The binder covers a surface of helices and loops on hexitol phosphatase HxpB from Chitinophagaceae, where tyrosine, proline and aliphatic side chains lie among charged ones. It is a 64-residue minibinder that meets this surface with two helices joined by a loop. All structures and binding effects described here are computed predictions, not measurements.

Target sequence: MIDAVIFDMDGLLIDSEPLWDVSMQEVFATLGIDMSSELAAQTRGLRTREVVNYWQNYFKWDSAKSTDDVCEEIINTVTDKIVSEGSAMEGLHYILDFFRAKDLKLGLASSSPKNLIDCVLSHLDIKSYFQQVYSAEFEPYGKPHPAVYLSCAKALKTNPVHCLAFEDSINGMVAAKAARMKVVAVPEAHNQQDKRYALADLKLPSLLHFTEQHFEKLNNW

Starting binder sequence: MSEEEKERFLLRIIGAAYAYYRDRDKRRDDDDDDGSIYTAIIHLNAILDEFVEELEESEKEARQ

Predicted structure:
Amino acid sequence: MIDAVIFDMDGLLIDSEPLWDVSMQEVFATLGIDMSSELAAQTRGLRTREVVNYWQNYFKWDSAKSTDDVCEEIINTVTDKIVSEGSAMEGLHYILDFFRAKDLKLGLASSSPKNLIDCVLSHLDIKSYFQQVYSAEFEPYGKPHPAVYLSCAKALKTNPVHCLAFEDSINGMVAAKAARMKVVAVPEAHNQQDKRYALADLKLPSLLHFTEQHFEKLNNW
Amino acid sequence: MSEEEKERFLLRIIGAAYAYYRDRDKRRDDDDDDGSIYTAIIHLNAILDEFVEELEESEKEARQ
């Protein structure tokens, strides 16, 4: 039986993926690189340092800025945009209230740095929903490795096989499945036809579409 | 696609998710090309592409 729910953050609770895209476009432009939304999508779910290392390997840019500098600029840029214009994903309070009303344990497992996570939770005023908040920043491995999901489940004192994860990204979905969790995928709107999400236990267009019948079905192994 | 076939792909995908970080941590001598995350993501995506191809083939056969 499901006894815990663990949420991704970016693109799942907060409509931040467009803000990440713009932030990456702006910072990569200072390197002479056109970071399109299509390219940015290839690294969804990775930690920002891994994203920067991925594209350094691909583009091999020559700059006085270190990869650490680029990573910091991206984080600072997206943090500023979240504070000024970040908005909740449709169904945010609905889904959090749905599971809190069932007395389920709630966790958050994000690839974002802890400081950015804290900023988002404060901005949306949703910190009190979560018993455990984990950043992959402190894990030896990031998504698609399951480490952040396994650590969150352990901190919630639950078996991963009794956890339900919510994810928007392929790499995040893989991480949660690798932790042997059940997964609800809520892909970005332009990715709704991506058949790789068939790996999830349930795929929905929004958090608002999650129903009691879906929960009952997921509880039937 | 059968539940057993889906589970076999899941196990391959899980294996890929774990394995590429293990191999990355062991290599330290060839420092100019640390493409471990780059290569690892490409490898994982290849397995996912195979999953989709098999899913599509299974759906086509079911409609016949």
């Amino acid at each position: 039986m499901i006894d815990a729910v663990i949420f991704d953050m970016d693109g799942l609770l907060i409509d931040s993926e467009p803000l990440w895209d713009v932030s990456m476009q702006e910072v990569f432009a200072t390197l002479g690189i056109d970071m399109s939304s299509e390219l940015a999508a290839q690294t969804r779910g990775l930690r920002t340092r891994e994203v920067v290392n991925y594209w350094q390997n691909y583009f091999k840019w020559d700059s006085a800025k270190s990869t650490d500098d680029v990573c910091e600029e991206i984080i600072n840029t997206v943090t500023d945009k979240i504070v000024s214009e970040g908005s909740a994903m449709e169904g945010l309070h609905y889904i959090l209230d749905f599971f809190r009303a069932k007395d389920l344990k709630l966790g958050l497992a994000s690839s974002s740095p802890k400081n950015l996570i804290d900023c988002v939770l404060s901005h949306l005023d949703i910190k009190s929903y979560f018993q455990q908040v984990y950043s992959a920043e402190f894990e030896p491995y990031g998504k698609p490795h399951p480490a952040v999901y396994l650590s969150c489940a352990k901190a919630l004192k639950t078996n991963p096989v009794h956890c339900l994860a919510f994810e928007d990204s392929i790499n995040g979905m893989v991480a949660a499945k690798a932790a042997r969790m059940k997964v609800v995928a809520v892909p970005e709107a332009h990715n709704q036809q991506d058949k790789r999400y068939a790996l999830a236990d349930l795929k929905l267009p929004s958090l608002l579409h999650f129903t009691e019948q879906h929960f009952e079905k997921l509880n039937n192994w | 696609m059968s539940e057993e076939e889906k589970e076999r792909f899941l196990l391959r995908i899980i294996g890929a998710a774990y394995a590429y970080y293990r191999d990355r941590d062991k290599r330290r001598d060839d420092d100019d090309d640390d493409g471990s995350i780059y290569t690892a993501i490409i490898h994982l995506n290849a397995i996912l592409d195979e999953f989709v191809e098999e899913l599509e083939e299974s759906e086509k056969e079911a409609r016949q």

Each trial makes one mutation in the working design, the best binder up to that point.

## Trial 1: p.Tyr21Gln

True or false: would p.Tyr21Gln, in the first helix, boost affinity for the target?

Prediction: False; affinity stays about level, and the mutation is dropped. The tyrosine rests against target Tyr141 and His145. Glutamine keeps the Tyr141 contact and hydrogen-bonds to His145, perhaps an even exchange for the ring's packing.

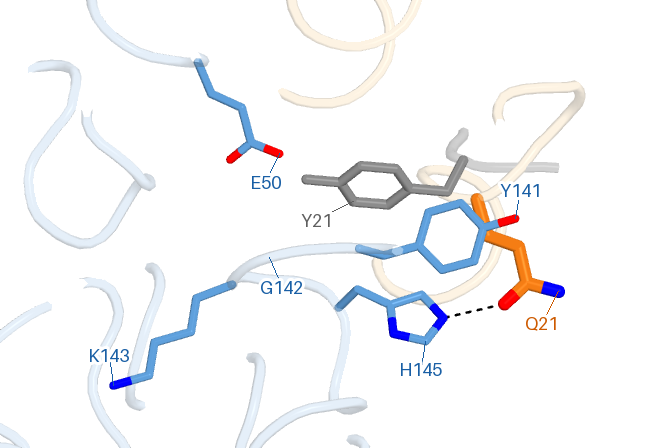
Close-up of p.Tyr21Gln, with the old side chain gray, the new one orange and target residues, including Tyr141 and His145, blue. The close-ups each come from a single predicted structure, whose polar contacts are dashed; only those that persist from model to model count as bonds in the text.

## Trial 2: p.Ile41Met

What is the binding outcome of p.Ile41Met, in the second helix?

Prediction: Essentially unchanged binding, so isoleucine stays. It touches target Leu46, Tyr54 and Pro144. Methionine, also hydrophobic but more flexible, retains the last two, which appears to suffice.

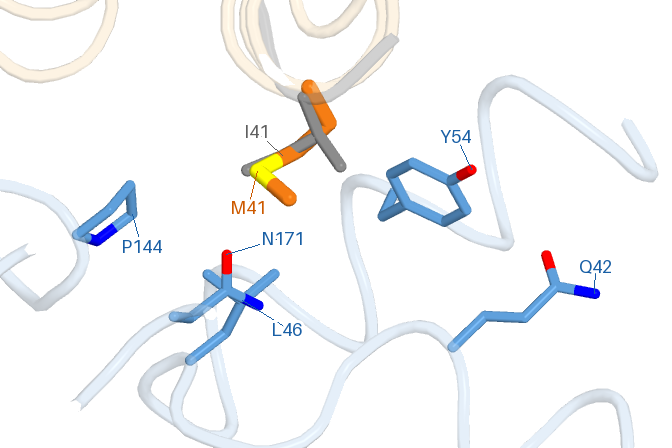
The p.Ile41Met mutation with target Leu46, Tyr54 and Pro144.

## Trial 3: p.Val52Glu

Would you expect p.Val52Glu, in the second helix, to help the binder engage the target?

Prediction: No, it should hinder engagement, and valine is retained. Valine lies against target Lys195 and Arg196. Glutamate keeps only the Arg196 packing and brings its negative charge near target Asp194, while binder Glu56 loses its salt bridge to Lys195. Charge repulsion is a plausible cause, despite the basic residues nearby.

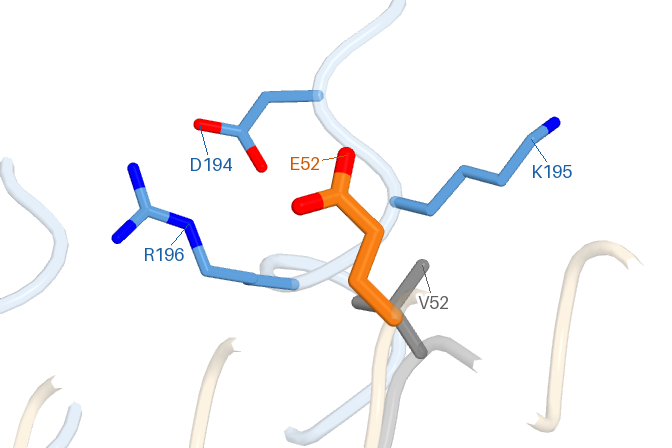
The p.Val52Glu mutation with target Asp194, Lys195 and Arg196.

## Trial 4: p.Tyr18Asn

Is it true that p.Tyr18Asn, in the first helix, binds less tightly than the working design?

Prediction: No; binding is roughly equal, and tyrosine stays. Its ring meets target His145 and Pro146, which the shorter asparagine only grazes. A new hydrogen bond from binder Tyr20 to target Glu50 may compensate.

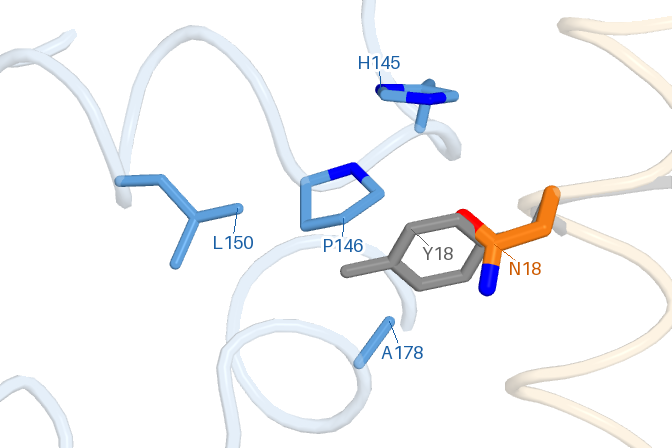
Close-up of p.Tyr18Asn with target His145 and Pro146.

## Trial 5: p.Gly35Leu

Does the loop mutation p.Gly35Leu compromise recognition of the target?

Prediction: No, recognition is about the same, and glycine remains. Glycine just brushes target Asn57, while leucine finds no lasting partner, so its added hydrophobic surface seems to go unused.

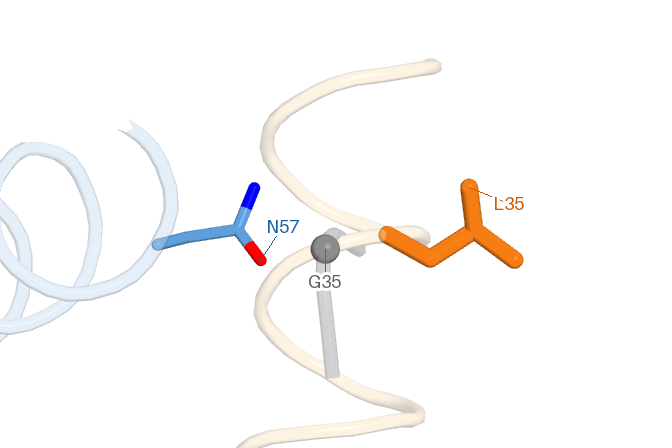
Close-up of p.Gly35Leu with target Asn57.

## Trial 6: p.Tyr21Ser

Does p.Tyr21Ser tend to improve or spoil binding?

Prediction: It seems to do neither, and is not adopted. Serine scarcely reaches target Tyr141 and His145, where the tyrosine rests. Together with the glutamine result, this suggests that the ring contributes little overall.

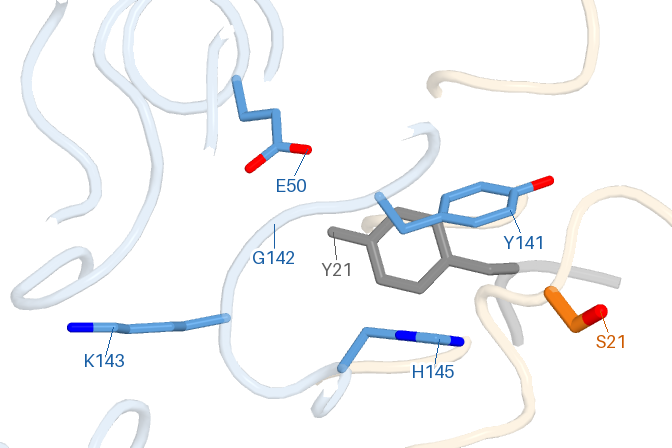
The p.Tyr21Ser mutation with target Tyr141 and His145.

## Trial 7: p.Ala17Ile

True or false: would p.Ala17Ile, in the first helix, boost affinity?

Prediction: True, affinity goes up, and this variant becomes the working design. Alanine only skims target Pro144, His145, Val174 and Ala178, whereas isoleucine settles against Pro144 and His145. Its larger hydrophobic side chain probably fills space left empty by the methyl group. Elsewhere, binder Asp34 gains a hydrogen bond to target Asn53, and binder Ile13 loses its packing against target Val174.

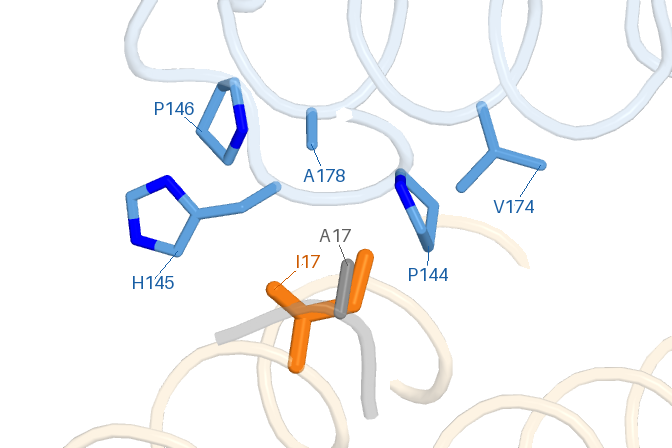
Close-up of p.Ala17Ile with target Pro144, His145, Val174 and Ala178.

## Trial 8: p.Asp34Lys

How would you characterise binding after p.Asp34Lys, a charge reversal in the loop?

Prediction: Binding is little changed, so aspartate stays. Both side chains touch target Asn53, but lysine lacks aspartate's hydrogen bond to it. Binder Tyr21 gains a hydrogen bond to the backbone of target Gly142, while binder Ile37 loses contact with target Leu46.

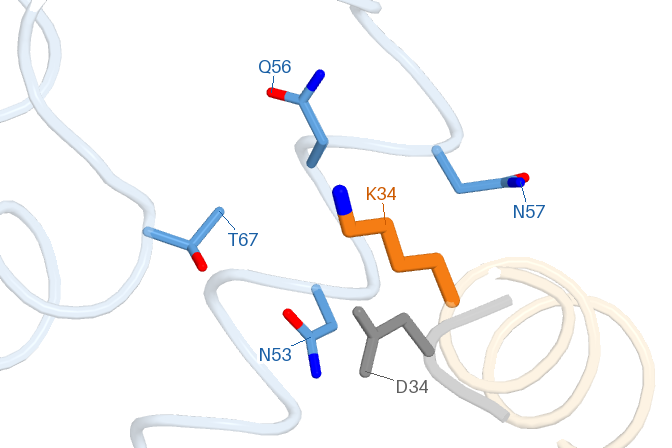
The p.Asp34Lys mutation with target Asn53, Gln56 and Asn57.

## Trial 9: p.Asp34Arg

Would you expect p.Asp34Arg to help engagement?

Prediction: No, engagement seems unaffected, and the working design stands. Arginine gives up both the hydrogen bond and the packing with target Asn53 and finds no stable replacement. Those contacts therefore look dispensable.

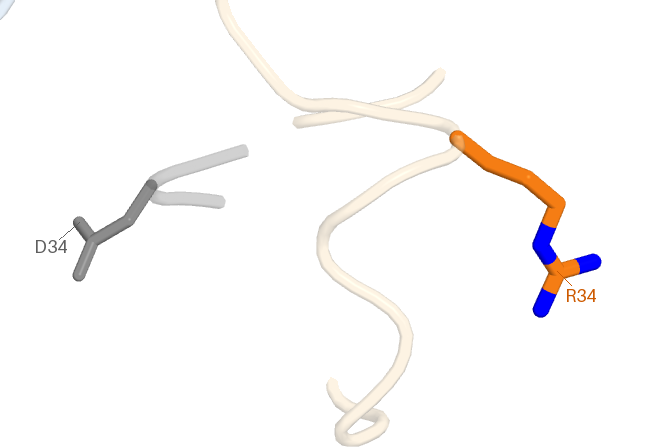
Close-up of p.Asp34Arg, with the old binder laid onto the new pose and no target residue near enough to draw.

## Trial 10: p.Ala40Leu

Is it true that p.Ala40Leu, in the second helix, binds less tightly than the working design?

Prediction: No; it binds more tightly, and Leu40 is carried forward alongside Ile17. Alanine makes no consistent target contact, but leucine reaches target Pro144. Covering that nonpolar ring plausibly outweighs the contacts lost elsewhere: binder Tyr18 with target Pro146, binder Leu44 with target Val174, and the hydrogen bond from binder Asp34 to target Asn53.

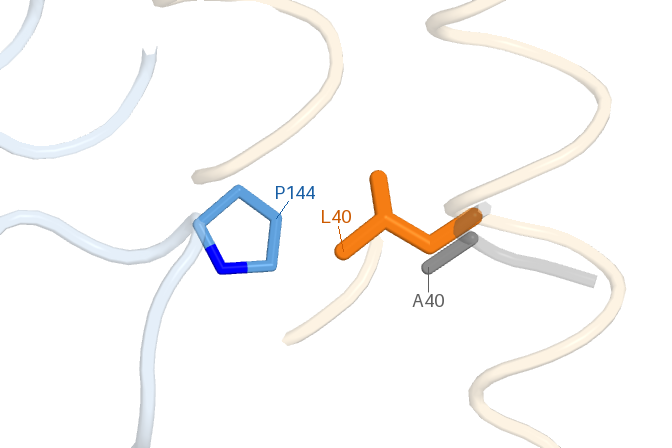
The p.Ala40Leu mutation with target Pro144.

## Trial 11: p.Ile41Leu

Does p.Ile41Leu compromise recognition?

Prediction: No, recognition is largely unaffected, and isoleucine is kept. Leucine, the same size but differently branched, holds on to target Tyr54 and loses Pro144. Like methionine earlier, it preserves hydrophobic contact with Tyr54, which may be enough here.

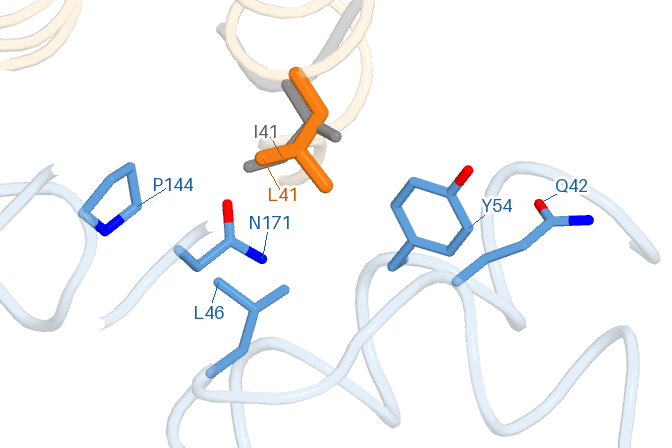
Close-up of p.Ile41Leu with target Leu46, Tyr54 and Pro144.

## Trial 12: p.Tyr38Glu

Is p.Tyr38Glu, in the second helix, likely to improve or spoil binding?

Prediction: Apparently neither, so tyrosine remains. Both residues lie against target Tyr54, suggesting that glutamate's methylene groups can stand in for the ring.

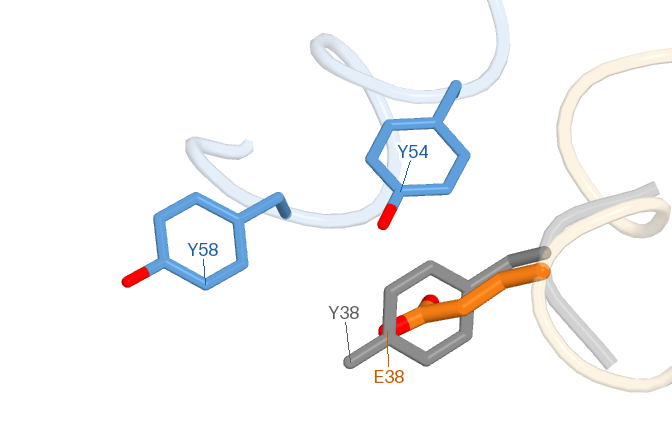
The p.Tyr38Glu mutation with target Tyr54 and Tyr58.

## Trial 13: p.Ile13Tyr

True or false: would p.Ile13Tyr, in the first helix, raise affinity?

Prediction: False; affinity falls sharply, and the mutation is discarded. Isoleucine sits against target Leu199, and tyrosine also reaches Val174 and Lys177. However, binder Lys6 loses its hydrogen bonds to the backbone of target Ala198 and Ala200, along with its Leu199 contact. The bulky ring may disturb the seating of the helix, costing more than its extra contacts provide.

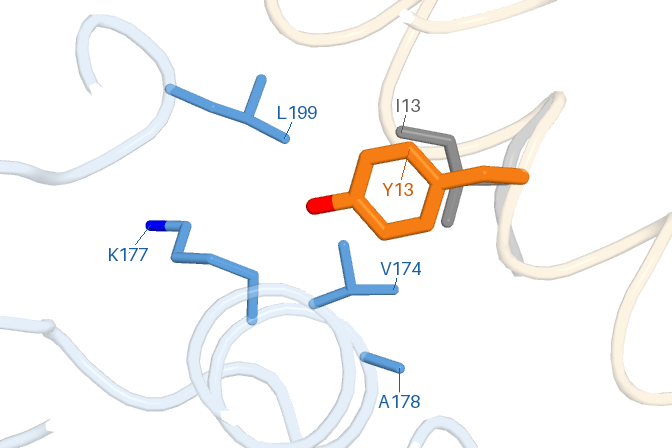
Close-up of p.Ile13Tyr with target Val174, Lys177 and Leu199.

## Trial 14: p.Tyr21Gln

What is the binding outcome of p.Tyr21Gln now that the binder carries Ile17 and Leu40?

Prediction: Binding is again about unchanged, and tyrosine stays. Glutamine replaces ring packing against target His145 with a hydrogen bond, still touches target Tyr141 and adds a backbone hydrogen bond with it. Binder Tyr20 gains contact with Tyr141 as binder Tyr18 loses His145, so the changes may cancel.

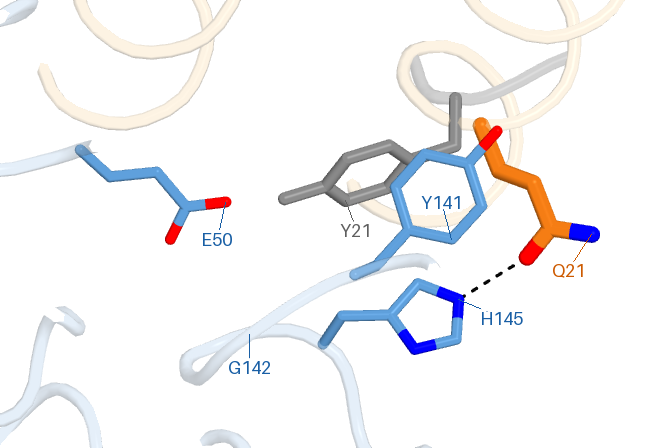
The p.Tyr21Gln mutation with target Tyr141, Gly142 and His145.

## Trial 15: p.Leu11Gln

Should p.Leu11Gln, in the first helix, help the binder engage the target?

Prediction: No, engagement looks much the same, and leucine is kept. Either side chain makes only glancing contact with target Arg180, which may be why polarity matters little here.

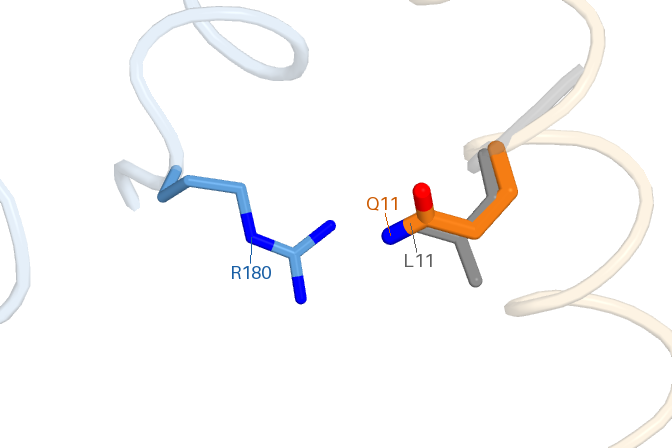
Close-up of p.Leu11Gln with target Arg180.

## Trial 16: p.Asp30Lys

Is it true that the loop variant p.Asp30Lys binds less tightly than the working design?

Prediction: No; binding is roughly equal, and aspartate remains. Neither residue stays in contact with the target, so the reversed charge probably has little to act on.

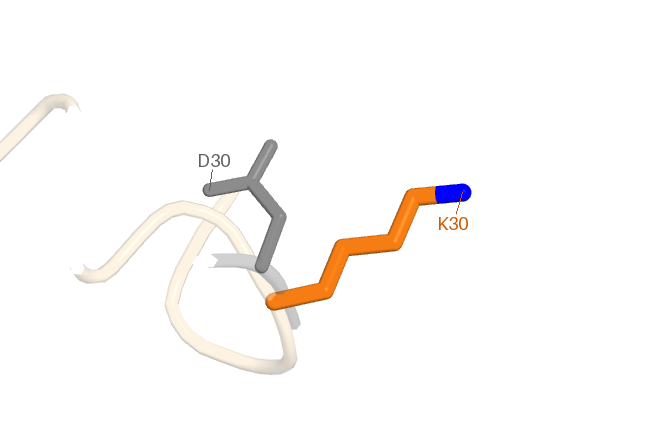
Close-up of p.Asp30Lys, with no target residue near enough to draw.

## What does this target want from a binder?

The best design overall carries p.Ala17Ile/p.Ala40Leu. It is predicted to bind far better than the starting binder, and its interface is modelled with confidence.

Final binder sequence: MSEEEKERFLLRIIGAIYAYYRDRDKRRDDDDDDGSIYTLIIHLNAILDEFVEELEESEKEARQ

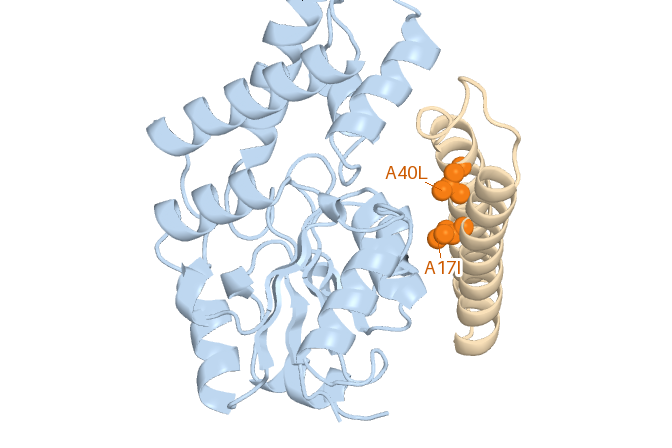
The final complex, with the target pale blue, the binder pale orange and the p.Ala17Ile/p.Ala40Leu side chains as orange spheres.

The predictions favor medium-sized aliphatic side chains around target Pro144 and His145. In the final model, binder Ile17 meets His145, while binder Leu40, Ile41 and Leu44 gather on Pro144.

They also favor keeping binder Ile13 against target Leu199, with binder Lys6 bonded to the nearby target backbone, and the uncharged binder Val52 against target Lys195 and Arg196. The changes to avoid are a bulky tyrosine at binder position 13 and an acidic residue at 52, near target Asp194.

Other modelled contacts are not tested directly. These include packing from binder Leu10, Ile14, Leu48 and Phe51, and salt bridges from binder Glu7 to target Arg180 and from binder Glu56 and Glu59 to target Lys195.

Binder positions 11, 18, 21, 38 and 41, and loop positions 30, 34 and 35, accept the replacements tried with little predicted effect. Extra contacts alone are no guarantee of tighter predicted binding: the models favor filling unused space near Pro144 while leaving the contacts around Lys195 and Leu199 intact.